Researcher: The target is a YHS domain-containing protein from Kordiimonadaceae: MLNSISSTLFKSIATMVAALMLASASYGGDTMVRTTNVSDHKLALKGYDAVAYFNQGAPVAGKSRFRHIHKGVEYRFSTAENRDRFAAKPAKYEPQYGGFCAFGASVGLKLEVDPEAFEIVEGKLYLNNSPEVHAMWLKDPSGRIKAADRKWKNIRTMAAASLSPTPYDE

The starting nanobody, numbered sequentially along its chain, is: EVQLVESGGGLVQTGDSLRLSCAASGSDISKYTAAWFRQAPGKQRELVARVYPGGSAEYADFAKVRFTISRDTAKQTVYLQMSSLRPEDTAVYYCAVREGYPWYWGQGTQVTVSS

Modeller: All structures and binding effects here are predicted by computation rather than measured in a laboratory.

Researcher: How does R50Y+E58S, in the binder's CDR2, fare?

Modeller: It scores below the starting design. Binder R50 hydrogen-bonds to the backbone of target F54 and packs against that residue, while binder E58 only grazes target K92 and G123. The candidate has no reliable pose, so its contacts are unknown, and neither mutation can be blamed alone.

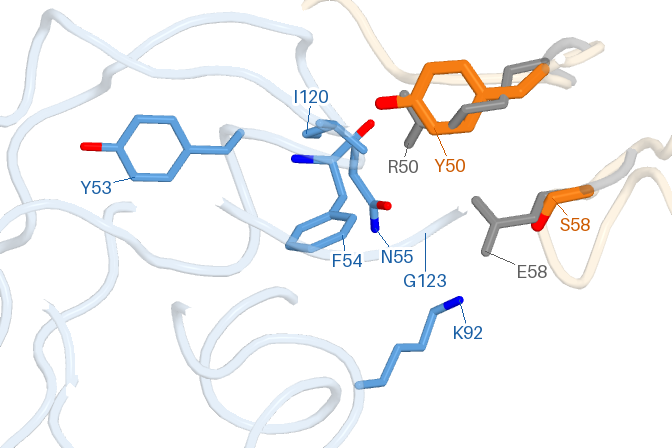
R50Y+E58S overlaid on the earlier pose near target F54, K92 and G123, with old side chains gray, new ones orange and target residues blue. Only one of the repeated predictions is pictured each time, with dashes for its possible hydrogen bonds; the text counts only contacts that most of the models share.

Researcher: What about R50K+P53V, in the same loop?

Modeller: Predicted affinity is lower, with no dependable placement. Lysine keeps the charge of binder R50 but is shorter and lacks its flat, hydrogen-bonding guanidinium group. Binder P53 has no lasting target contact, though replacing a proline could alter the loop's shape.

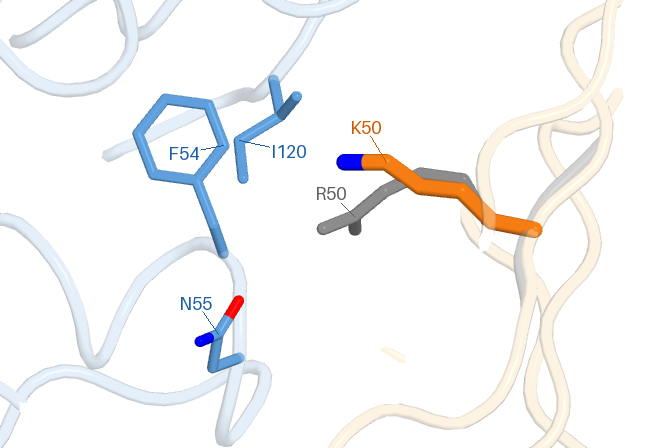
R50K overlaid on the earlier pose beside target F54, N55 and I120.

Researcher: And R50H+Y52K+R98S, which extends into CDR3?

Modeller: The calculation disfavors it and settles on no clear pose. Besides R50, it replaces two well-connected binder residues. Y52 lies against target I120, V121 and E122 and hydrogen-bonds to the G123 backbone. R98 packs against target F118 and E119, hydrogen-bonds to the F118 backbone and forms a salt bridge with E119, which a short, neutral serine cannot do.

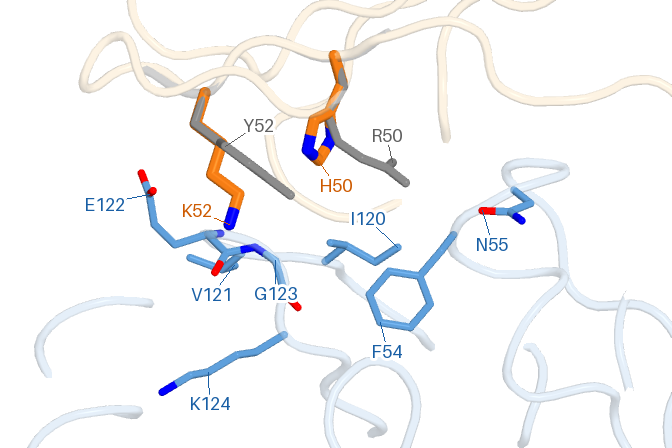
Y52K and R50H overlaid on the earlier pose near target F54 and I120 through K124.

Researcher: What does Y52R+E58F do?

Modeller: The modelled interaction gets weaker, and the binder's position is uncertain. Arginine could in principle pair with target E122, but it gives up the tyrosine ring that covers target I120 and V121. Phenylalanine also puts a bulky hydrophobic group at the interface's edge, so either could be responsible.

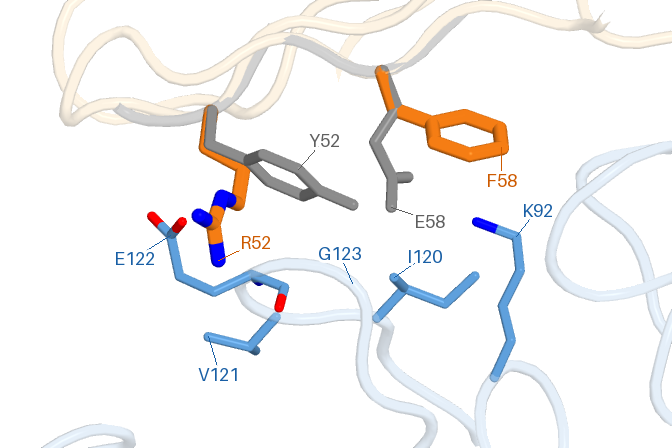
Y52R+E58F overlaid on the earlier pose near target K92 and I120 through G123.

Researcher: How about Y52P+R98K?

Modeller: It is computed to be unfavorable, without a trustworthy pose. Proline offers neither the broad ring nor the hydroxyl of binder Y52. Lysine remains positive but may be unable to engage target E119 and the F118 backbone together, as binder R98 does.

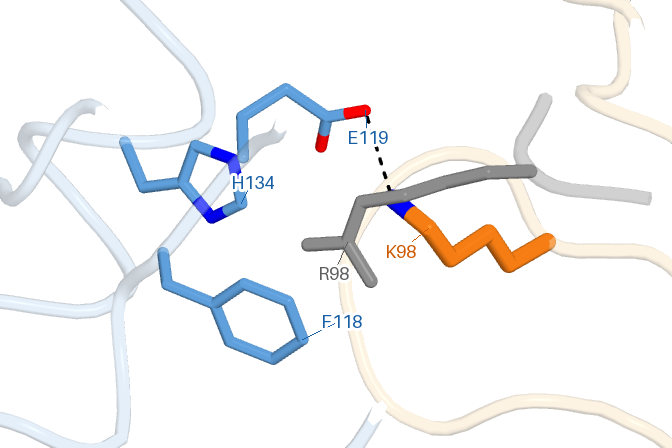
R98K beside target F118, E119 and H134.

Researcher: What happens with E58P alone?

Modeller: Predicted affinity drops, and no convincing complex emerges. The faint contacts of binder E58 do not explain that. Proline restricts the backbone and removes an amide hydrogen, so it may disturb the binder's structure around CDR2.

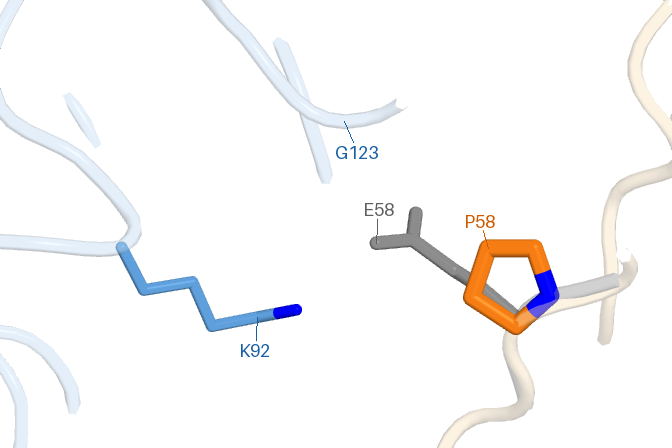
E58P overlaid on the earlier pose near target K92 and G123.

Researcher: What about R50Y+W103T, spanning CDR2 and CDR3?

Modeller: It scores above the starting design and becomes the working design. Binder Y50 keeps the hydrogen bond to the target F54 backbone but loses the packing there. T103, like the tryptophan, only brushes target G57 and F118. Elsewhere, binder T33 gains a hydrogen bond to the target I120 backbone, Y52 packs against target G123, and Y101 against target E116. R50Y was disfavored alongside E58S, so its accompanying mutation seems to matter.

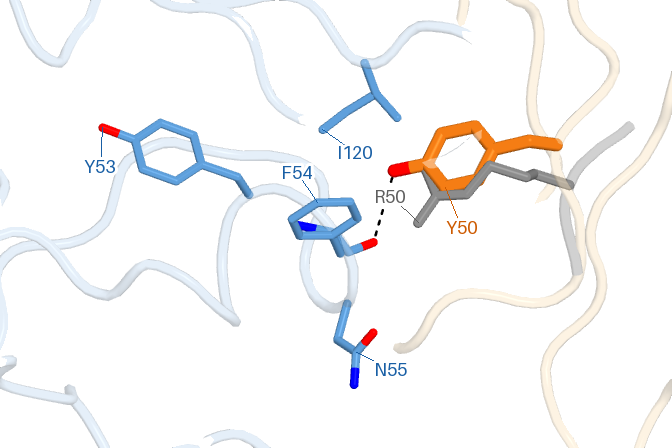
R50Y beside target Y53, F54, N55 and I120.

Researcher: And Y50R, which restores the arginine?

Modeller: The modelled interaction gets much stronger, making this the working design. Binder R50 bonds to the target F54 backbone and also packs against target I120, suggesting that its long side chain spans the two better than tyrosine. Binder Q44 gains a hydrogen bond to target E81, and the G100 backbone one to target E119. The T33 bond goes, as does the packing of Q44 on target Q56 and of Y52 on target G123.

Only W103T now differs from the start, so that mutation is itself computed to be favorable. Its light contacts do not reveal why.

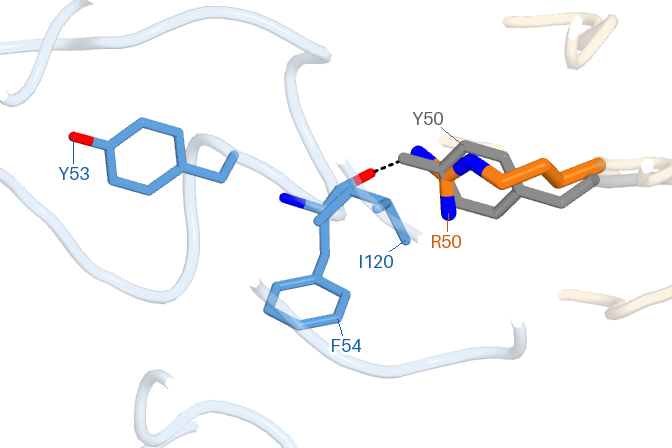
Y50R beside target Y53, F54 and I120.

Researcher: How does G54S+E58D+P102R compare?

Modeller: Predicted affinity is higher, and all three mutations enter the working design. Binder S54 supplies a hydroxyl that hydrogen-bonds to target E122, where glycine made no stable contact. D58 only skims target E122 and G123, and position 102 has no persistent contact before or after. Binder Y101 gains packing against target P131, while G100 loses its bond to target E119. The serine bond is a plausible contributor, but its effect is not isolated.

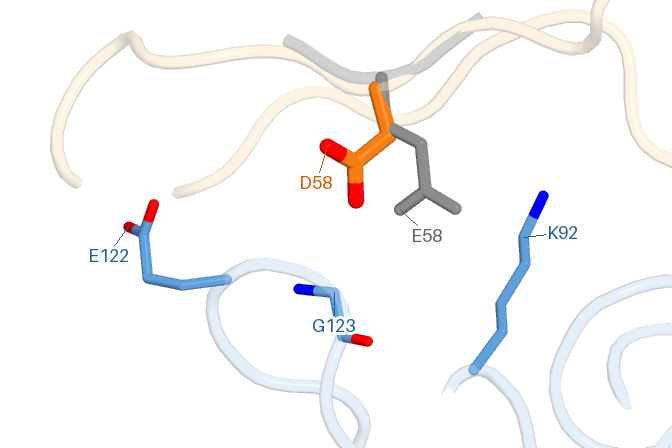
E58D near target K92, E122 and G123.

Researcher: What does R50D do on that background?

Modeller: It scores far below the working design, with no reliable pose. Aspartate is short, negative and unable to donate a side-chain hydrogen bond. It probably can neither bond to the target F54 backbone as arginine does nor reach across to target I120.

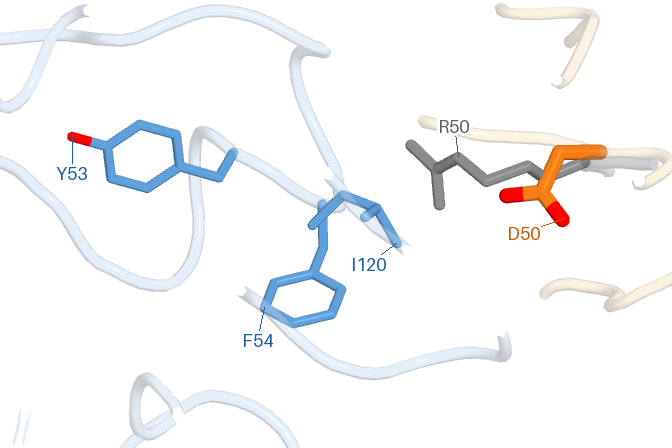
R50D overlaid on the earlier pose beside target Y53, F54 and I120.

Researcher: And R50K+S54V+T103A?

Modeller: The calculation strongly disfavors it and leaves its placement unresolved. Valine lacks the hydroxyl that binder S54 offers target E122, lysine may fit less well between target F54 and I120, and alanine trims a peripheral residue. Their separate effects are unknown.

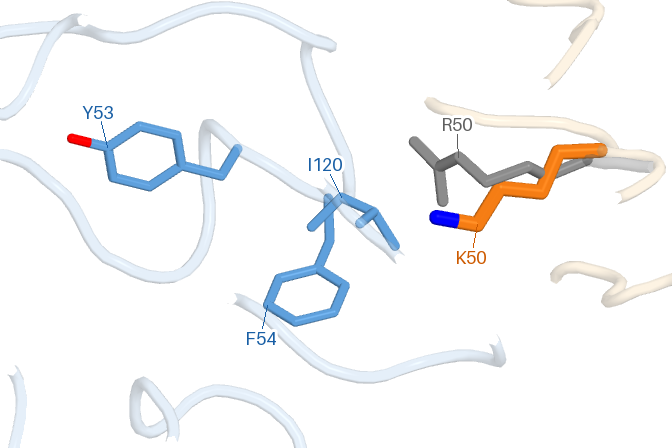
R50K overlaid on the earlier pose near target Y53, F54 and I120.

Researcher: What about D58T+G100D+Y101E?

Modeller: Predicted affinity is much lower, and there is no credible pose to inspect. Binder G100 sits near target E119, H134 and L138, and Y101 rests against target P131. Two new carboxylates could be repelled by target E116 and E119, and the ring on P131 is removed. D58T alters only a glancing contact, though it too might contribute.

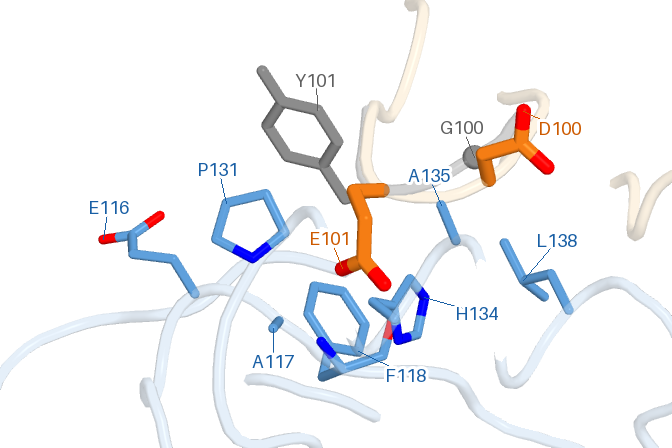
Y101E and G100D overlaid on the earlier pose near target E116, P131, H134 and L138.

Researcher: How does Y52W+S54H fare?

Modeller: The modelled interaction gets far weaker. Binder W52 still covers target I120, V121 and E122 but loses the hydrogen bond to the G123 backbone, and H54 drops the serine's bond to target E122. In the framework, L47 stops packing against target N55, while Q44 gains packing and a hydrogen bond with target Q56. Larger rings apparently do not make up for the two lost CDR2 bonds.

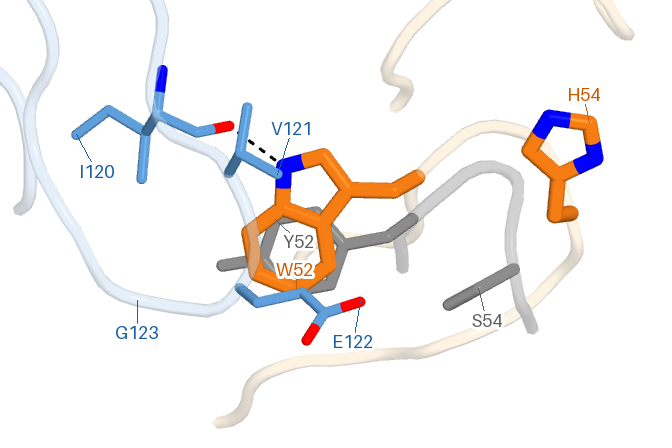
Y52W+S54H beside target I120, V121, E122 and G123.

Researcher: And S30A+A57T+G100R, one in each CDR?

Modeller: It scores about level with the working design, which stays as it is. Binder positions 30 and 57 have no regular target contact either way. R100 only grazes target E119 and L138, forming no salt bridge. Binder R50 regains packing against target F54, while Y101 loses it against target P131. Position 100 thus seems to have room for a large side chain.

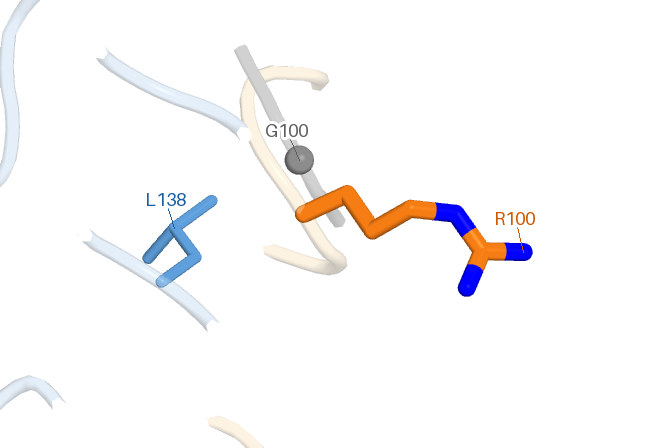
G100R near target L138.

Researcher: What comes of T33I+Y52S?

Modeller: It is computed to be highly unfavorable. Binder I33, in CDR1, only brushes target E119 and I120, little more than threonine did. S52 loses all the tyrosine's stable contacts with target I120 through G123. That is the likelier cause: serine has a hydroxyl, but lacks the ring that packs and carries it to the target backbone.

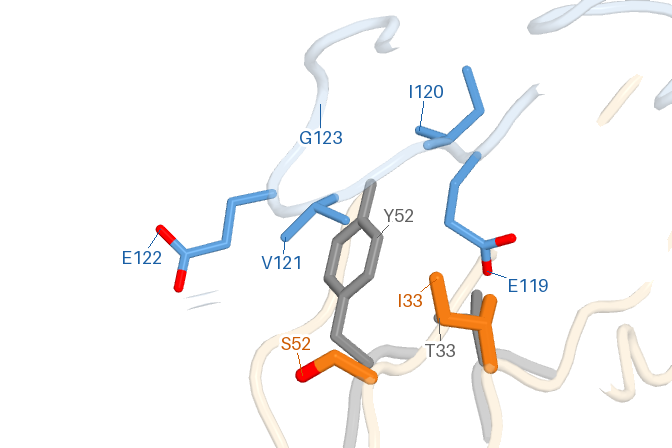
Y52S and T33I near target E119 through G123.

Researcher: How about R50I+Y52M+R98W?

Modeller: Predicted affinity falls sharply, and no pose is well supported. These hydrophobic replacements remove the binder groups that bond to the backbones of target F54, G123 and F118, along with the salt bridge to target E119. Nonpolar surface alone seems a poor substitute for side chains that both pack and bond.

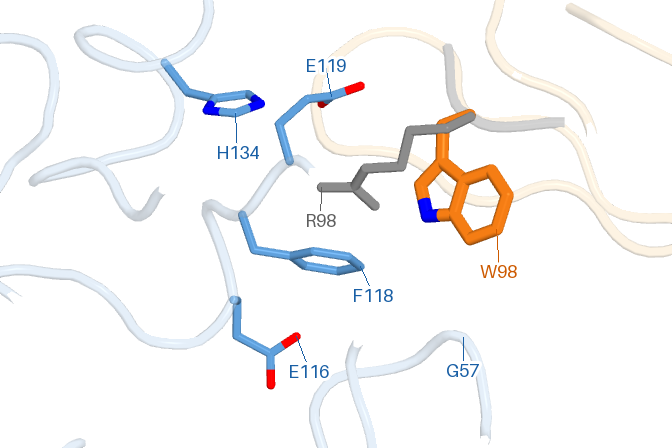
R98W overlaid on the earlier pose near target E116, F118, E119 and H134.

Researcher: And R50K+Y52H+G100A?

Modeller: It scores far below the working design, with its binding mode undetermined. Histidine is smaller than tyrosine and may fall short of target G123, while lysine again shortens binder position 50. Alanine adds only a methyl where arginine was tolerated, so the CDR2 mutations are the more likely cause.

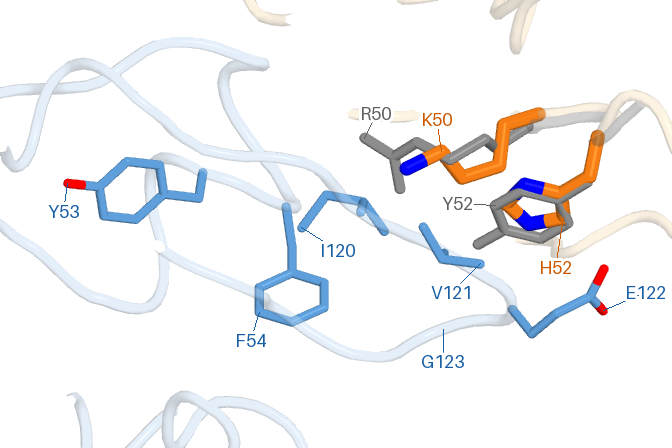
Y52H and R50K overlaid on the earlier pose near target F54 and I120 through G123.

Researcher: Which design is best overall?

Modeller: The one carrying G54S+E58D+P102R+W103T. Its predicted affinity is far higher than the starting design's, and its interface is modelled with confidence: EVQLVESGGGLVQTGDSLRLSCAASGSDISKYTAAWFRQAPGKQRELVARVYPSGSADYADFAKVRFTISRDTAKQTVYLQMSSLRPEDTAVYYCAVREGYRTYWGQGTQVTVSS

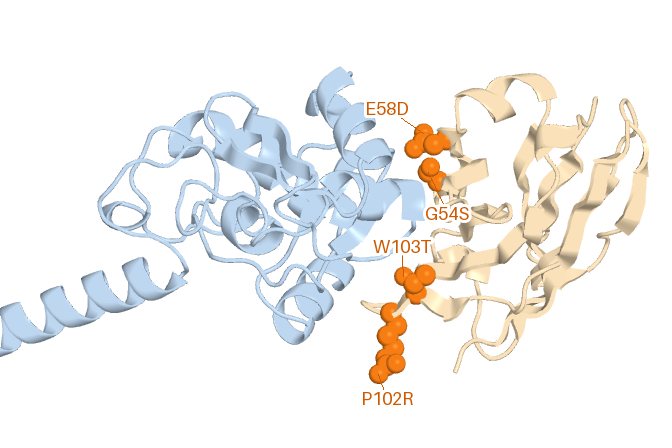
The final complex, with the target pale blue, the binder pale orange and side chains that differ from the start as orange spheres.

Researcher: What does this target want from a binder?

Modeller: The predictions favor side chains that pack against the target while hydrogen-bonding to its backbone. Binder R50 links target F54 and I120, Y52 covers target I120 through E122 and bonds to G123, and R98 engages target F118 and pairs with E119. Arginine beats tyrosine and aspartate directly at 50. Every candidate replacing Y52 or R98 scores lower, though always with other mutations present.

Around that core, the favored design has serines at binder 54 and 56 bonding to target E122, Y101 against target P131, and threonine in place of tryptophan at 103. The framework also takes part, although no candidate varies it: binder F37, R45, L47 and W105 meet target N55 through G57, and Q44 bonds to target T79, E81 and N82.

The calculation argues against proline at binder 58 and aspartate at 50. Less certainly, since they come in combinations, it disfavors acids at 100 and 101, valine or histidine at 54, and lysine in place of either key arginine.